A binder for this site on catalase had to cover a surface rich in aromatic side chains while accommodating the arginines and glutamate among them. Burying the rings without stranding those charges was the chemical problem. Each effect was judged by a structure prediction model's interface score, and neither structures nor outcomes were measured experimentally.

Target sequence, possibly a single domain: MSYQYDRYLAQHKSNVEAGFRWLQKNLPEITEGSGAEHNIVFAHDQSKTEPDEYGPYDIYFYGGNRSYGVVEDFRKAWLLHIHRNPHHWQYWVLINDDPEEGEIILEMPYCYILEMICDWWSFSWFKGNLLEIFSWYEERKSYIKLHPNTRRLVEDILGRIKNKLGEVIVNEINR

Starting minibinder, 64 residues: MKKKTKEEALELIEKLETGTEKEKIDVLYVDVDIKDPPGDPSPPALKKDVKKGIKLLKEQIAKQ

Predicted structure:
Amino acid sequence: MSYQYDRYLAQHKSNVEAGFRWLQKNLPEITEGSGAEHNIVFAHDQSKTEPDEYGPYDIYFYGGNRSYGVVEDFRKAWLLHIHRNPHHWQYWVLINDDPEEGEIILEMPYCYILEMICDWWSFSWFKGNLLEIFSWYEERKSYIKLHPNTRRLVEDILGRIKNKLGEVIVNEINR
Amino acid sequence: MKKKTKEEALELIEKLETGTEKEKIDVLYVDVDIKDPPGDPSPPALKKDVKKGIKLLKEQIAKQ
């Protein structure tokens, strides 16, 4: 039962690390001094080992059915996860009690911006198509609630990755 | 998904159209058994999956 989820978690962490290592090699100016390596490579998603996340996630994906109770337990676990992990943009969205203030979007620290991007990019690494993140982001960016300063950094980093991927591909062809 | 009679499938479609959230979730993820693609886990896309579930049930009726 749980070994399937353990294998998924290990693969996910490997793909998050692969993206970060690629950035260290090809775009060192965005990773040097960022303070992101420990969180991305060693600590990413550690909260998923806690019983209140592990159990509901494992049952939802590998438990054989997803009845209402299973879905509700998973929704609660997902809520805990995004509020425990500052690499999720939802962590930085403050819902004000005063309705005139509404949502307040806080800036993400740079190290968590890098972790968020590596987290998103891990699915492109899983599929073996490193370009998928760019269309995914364009499709979803209007829903992703980021402070303007955070969005500027996210889009700058994504643009640098896209340009560097083009250079790496060309260099491999010319070898 | 397990084979449904025409009458069973029509009842499930009605639950997806007018049922409670519990009824919709049970139809989608137990009766129809819609699977998530591999990827980062997130809460189920209930609105999207209702449309998909109705389509699959209508296709099963059409095969009978």

The binder met the target through its second helix and the following loop. All mutations were in the binder, and each mutant was built from and compared with the current lead, initially the starting design.

The first mutant combined K to Y at position 22, I to M at position 25 and D to P at position 40. Helix residues K22 and I25 had rested on target Y68, with I25 also reaching target V71, while loop residue D40 had paired with target K48 near F123 and D119. The result was a large predicted loss, with no reliable binding pose. Altered helix packing or the missing salt bridge could have been responsible.

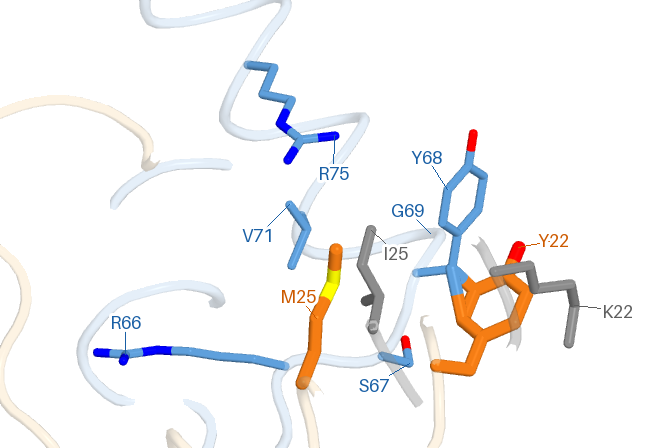
I to M at position 25 and K to Y at position 22 near target Y68 and V71, with old side chains gray, new ones orange and target residues blue. Throughout, dashed lines are the polar contacts of just the one model drawn; the text follows the consensus of the predictions, so the two can differ.

Three helix mutations came next: K to D at position 22, D to E at position 26 and Y to P at position 29. K22 had touched target Y68, D26 had hydrogen-bonded to that residue's backbone, and Y29 had lain against target R66. This mutant ranked far lower and could not be placed with confidence. Proline lacks a backbone amide hydrogen and may have distorted the helix.

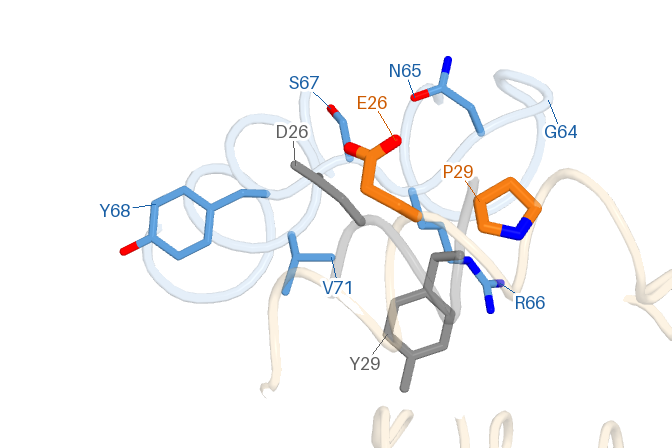
Y to P at position 29 and D to E at position 26 beside target R66 and Y68.

The loop received D to N at position 40, P to A at position 43 and P to M at position 44. These residues had contacted target K48 and F123, W78, and Y60 and V71, respectively. Computed binding went down, and the pose became uncertain. Removing two prolines may have loosened a loop shaped to fit the aromatic surface.

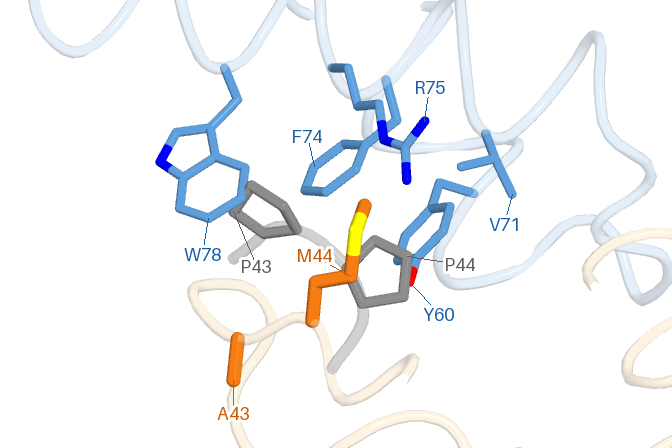
P to M at position 44 and P to A at position 43 near target Y60, V71 and W78.

Another mutant carried K to A at position 22, D to E at position 36 and L to Y at position 46. K22 had touched target Y68, loop residue D36 had bonded to target Y60 and R66, and L46 in the third helix had grazed target R75. It was inferior by the score, without a dependable pose. The longer acid might have fitted its polar partners poorly.

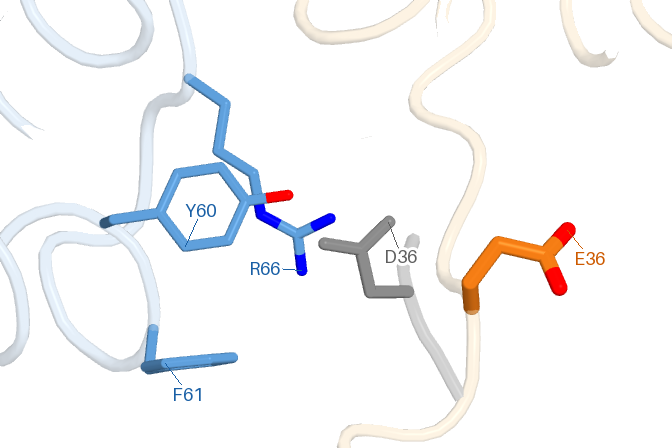
D to E at position 36 beside target Y60, F61 and R66.

L to A at position 28 and V to L at position 32 altered second-helix residues that had no persistent target contact. The pair ranked higher and became the current lead. Neither new residue engaged the target, and the backbone hydrogen bond from binder G39 to target Y8 disappeared. The contacts did not explain the gain, which may have reflected packing within the binder.

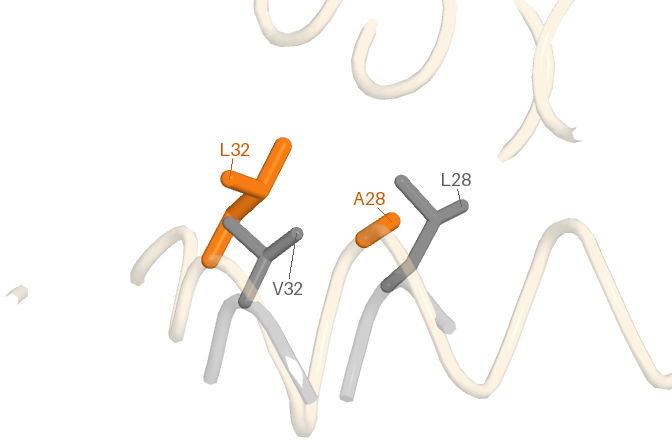
L to A at position 28 and V to L at position 32, with no target residue near enough to draw.

The next mutations were K to R at position 22, D to E at position 36 and P to S at position 41. The old residues had met target Y68, Y60 and R66, and Y8, F61 and F123, respectively. The combination was computed to be unfavorable. R22 still touched target Y68, while E36 kept the hydrogen bond to target Y60 but lost the salt bridge. S41 exchanged aromatic packing for a backbone hydrogen bond to target W78. New contacts from binder P38 and G39 apparently failed to compensate.

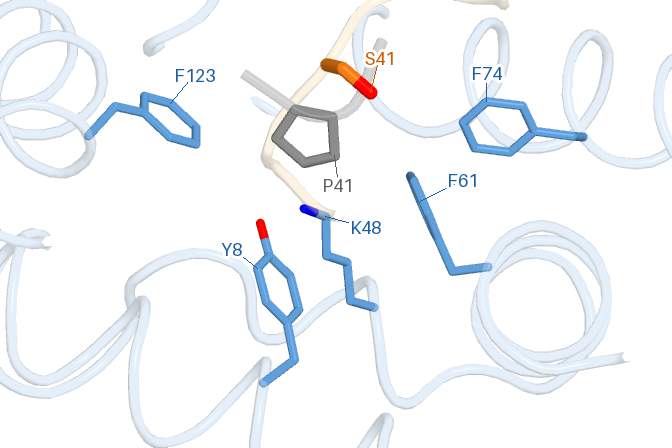
P to S at position 41 among target Y8, F61 and F123.

Y to K at position 29 accompanied I to V at position 34 and D to E at position 40. Y29 and the I34 backbone had engaged target R66, and D40 had sat against target F123 near D119. A predicted loss followed. V34 and E40 retained contact with target R66 and F123, respectively, but binder S42 left target W78. K29 brought positive charge beside target R66, a plausible source of repulsion.

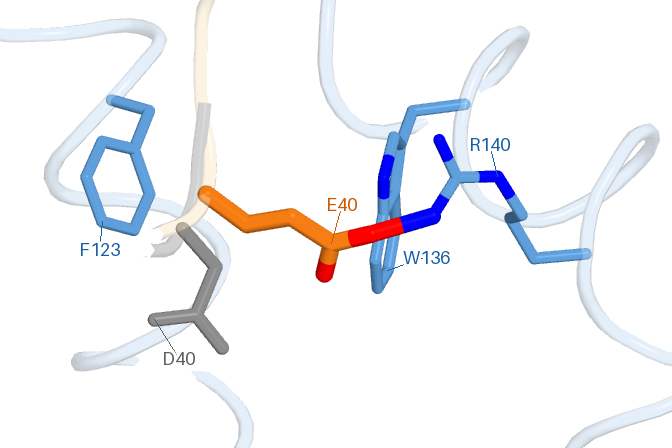
D to E at position 40 near target F123, W136 and R140.

K to Y at position 4, K to F at position 35 and P to L at position 38 all fell in loops. K4 had lacked a steady partner, while K35 and P38 had only brushed target R66 and K127, respectively. This mutant was superior by the score and became the current lead. F35 lay against target F61 and R66, L38 reached target F126, and Y4 remained unengaged. Added nonpolar burial probably outweighed the lost hydrogen bond between the binder's I34 backbone and target R66.

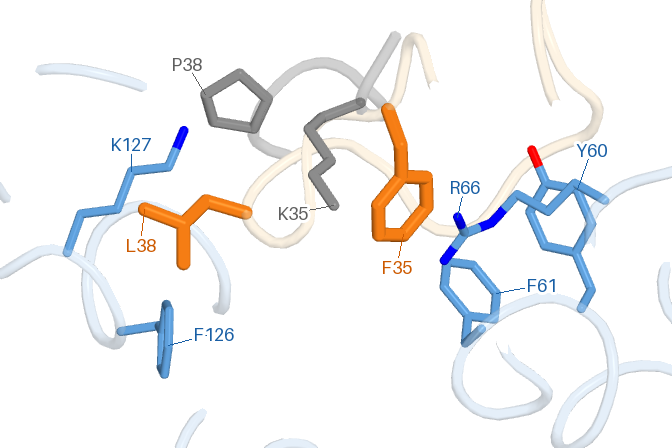
K to F at position 35 and P to L at position 38 near target F61, R66 and F126.

The loop then took F to L at position 35, S to M at position 42 and P to I at position 43. F35 had covered target F61 and R66, and the other two had touched target W78. Computed binding went down sharply. I43 stayed on target W78, but M42 merely skimmed nearby rings and L35 had no lasting contact. Leucine may have lacked the reach and flat face of phenylalanine.

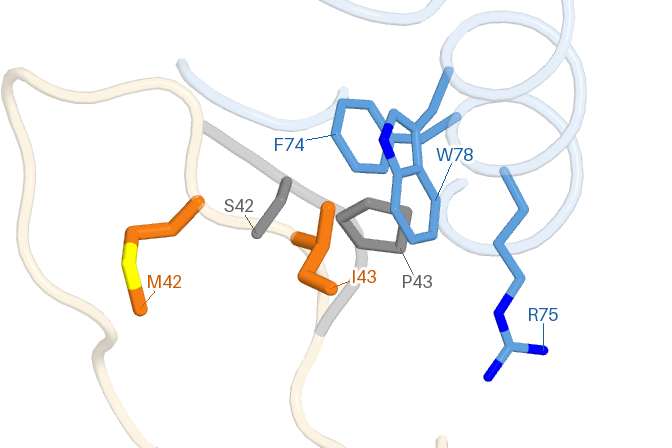
P to I at position 43 and S to M at position 42 beside target F74, R75 and W78.

E to K at position 21 was combined with K to R at position 22 and Y to H at position 29. E21 had formed a salt bridge with target R75 near E72, while K22 and Y29 had touched target Y68 and R66. The mutant ranked far lower, and its placement was unresolved. Charge reversal near target R75 may have contributed.

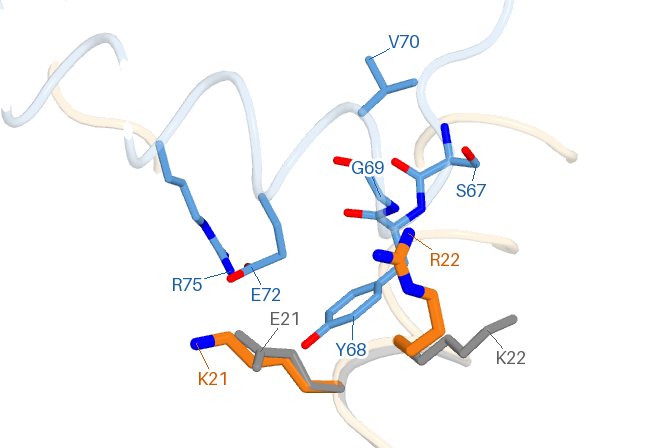
E to K at position 21 and K to R at position 22, overlaid on the earlier pose near target Y68, E72 and R75.

Each helix then received one mutation: E to K at position 17, I to S at position 25 and K to E at position 47. Only I25 had made steady contacts, with target Y68 and V71. Computed binding went up, making this the current lead. S25 still touched target Y68, and binder Y29 now reached target V71. Binder E21 gave up its salt bridge to pack against and hydrogen-bond with target Y68. The smaller serine may have let the helix settle differently, although the two charge reversals outside the interface could also have mattered.

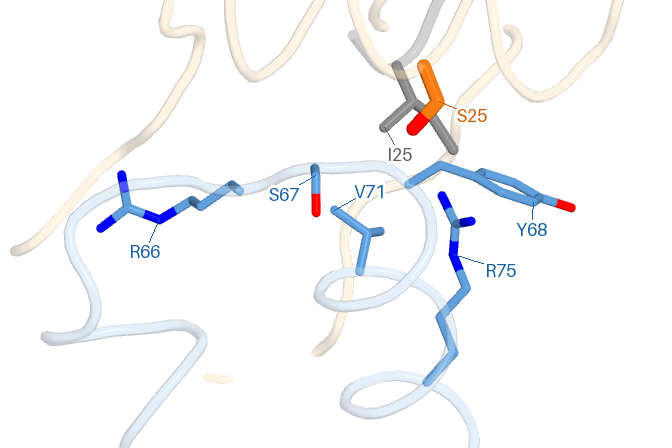
I to S at position 25 beside target Y68 and V71.

E to Y at position 21, V to S at position 30 and P to I at position 44 followed. E21 had bonded to target Y68, V30 had touched target S67, and P44 had nestled among target Y60, V71 and F74, its backbone bonded to target R75. The predicted loss was large, and no trustworthy pose emerged. Disturbing helix and loop contacts together was a possible cause.

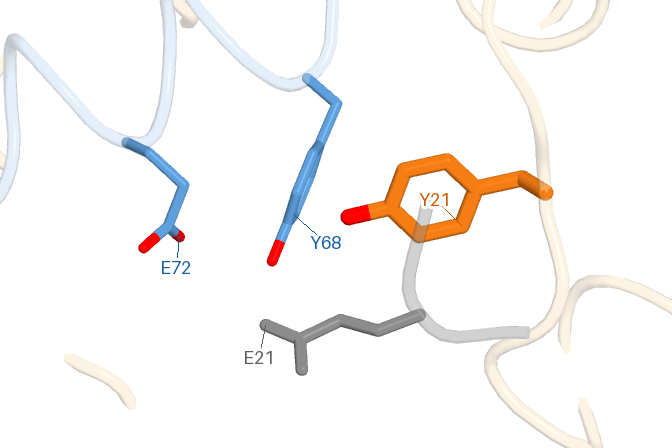
E to Y at position 21, overlaid on the earlier pose near target Y68 and E72.

K to L at position 22 and D to G at position 26 replaced two partners of target Y68. The pair was far inferior by the score, leaving the pose in doubt. Glycine offers no side-chain hydrogen bond and may also have destabilized the helix.

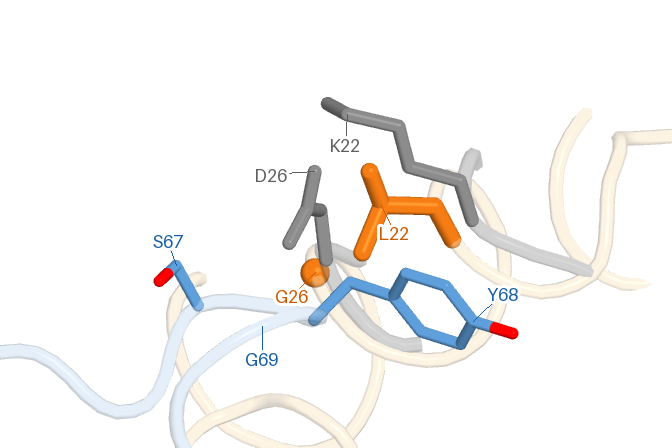
K to L at position 22 and D to G at position 26, overlaid on the earlier pose beside target Y68.

Y to R at position 29 and P to Y at position 41 changed residues that had touched target V71 and F123, respectively. This mutant was computed to be strongly unfavorable. Both contacts survived, and Y41 added packing against target Y8 and H12 and a hydrogen bond to the former. The contacts thus left the loss unexplained, though reduced loop rigidity or added positive charge might have contributed.

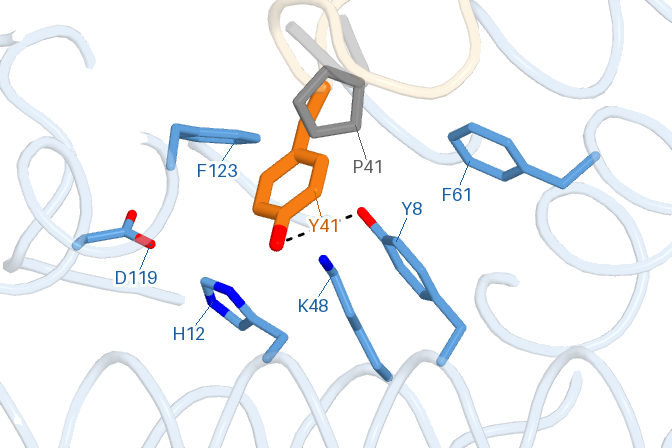
P to Y at position 41 among target Y8, H12 and F123.

D to N at position 26 and D to N at position 33 came with P to A at position 44. D26 had bonded to the target Y68 backbone, D33 had paired with target R66, and P44 had contacted target Y60, V71, F74 and R75. The mutant ranked much lower and lacked a credible pose. Neutralizing the acids and removing the proline ring probably sacrificed both polar and nonpolar contacts.

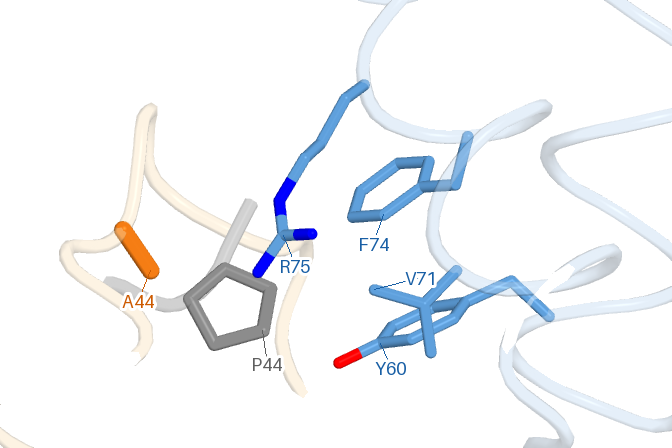
P to A at position 44, overlaid on the earlier pose near target Y60, V71 and F74.

Another combination was S to I at position 25, D to N at position 26 and F to H at position 35. S25 and D26 had engaged target Y68, and F35 had rested on target Y60, F61 and R66. A large predicted loss resulted, with no settled pose. Because earlier leads had tolerated I25, the other mutations seemed likelier causes.

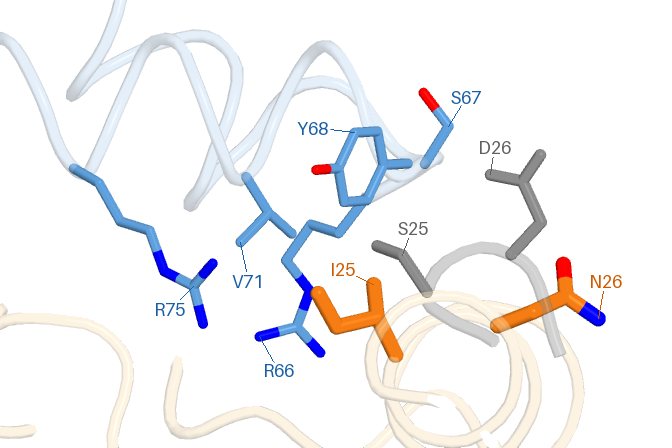
S to I at position 25 and D to N at position 26 near target S67, Y68 and V71.

V to N at position 30, F to H at position 35 and L to D at position 46 were tested together. V30 had met target S67, F35 had covered target Y60, F61 and R66, and L46 had grazed target R75. Computed binding went down steeply, and the complex could not be modelled reliably. The more polar replacements may have been costlier to bury.

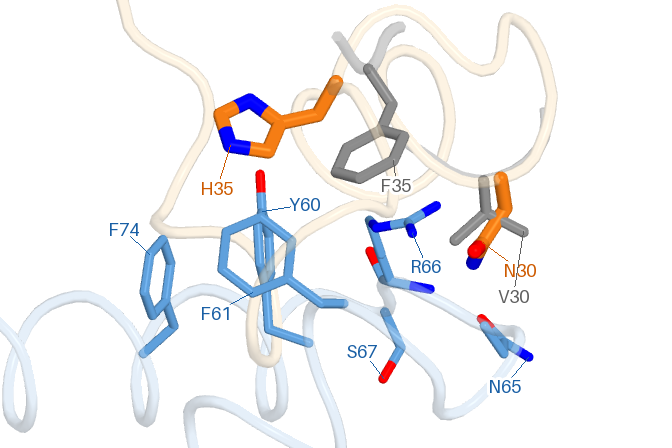
F to H at position 35 and V to N at position 30, overlaid on the earlier pose near target F61, R66 and S67.

K to V at position 22 and S to K at position 25 were joined by S to E at position 42. The first two residues had touched target Y68, and S42 had touched target W78. This mutant was markedly inferior by the score, with no clear pose. Long charged side chains may have fitted poorly where serines had adjoined aromatic rings.

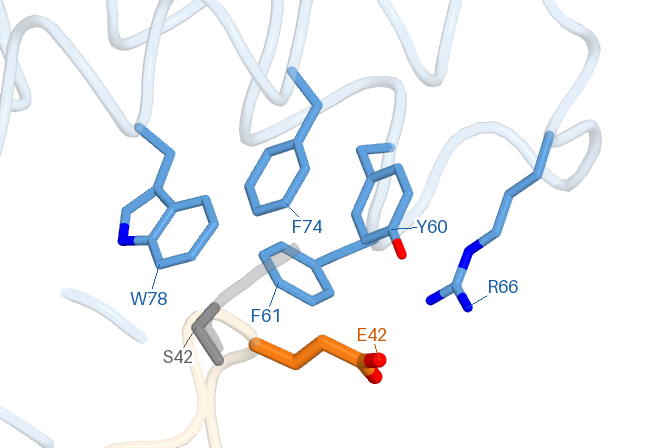
S to E at position 42 near target F61, F74 and W78.

The best design was the lead that introduced S25, and it ranked far higher than the start. It carried the new binder residues Y4, K17, S25, A28, L32, F35, L38 and E47, and its interface was predicted with confidence.

Final sequence: MKKYTKEEALELIEKLKTGTEKEKSDVAYVDLDIFDPLGDPSPPALEKDVKKGIKLLKEQIAKQ

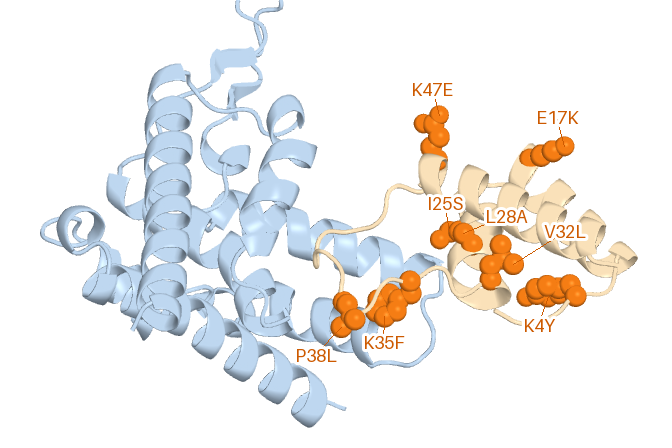
The whole final complex, with the target pale blue, the binder pale orange and side chains differing from the start as orange spheres.

Because mutations always came in groups, preferences at single positions remained inferences. On the helix, the predictions favored surrounding target Y68 with hydrogen-bonding acids at positions 21 and 26, lysine at 22 and a small residue at 25, while binder Y29 and V30 covered target V71 and S67. In the loop, they favored an acid at 33 for target R66 and phenylalanine at 35 against target Y60, F61 and R66. The compact, proline-rich run of binder P41, S42, P43 and P44 suited target F123, W78 and F74. They disfavored combinations that replaced those prolines, put proline or glycine in the contact helix, altered the interface acids, placed positive charge near the target arginines, or made nonpolar contacts polar.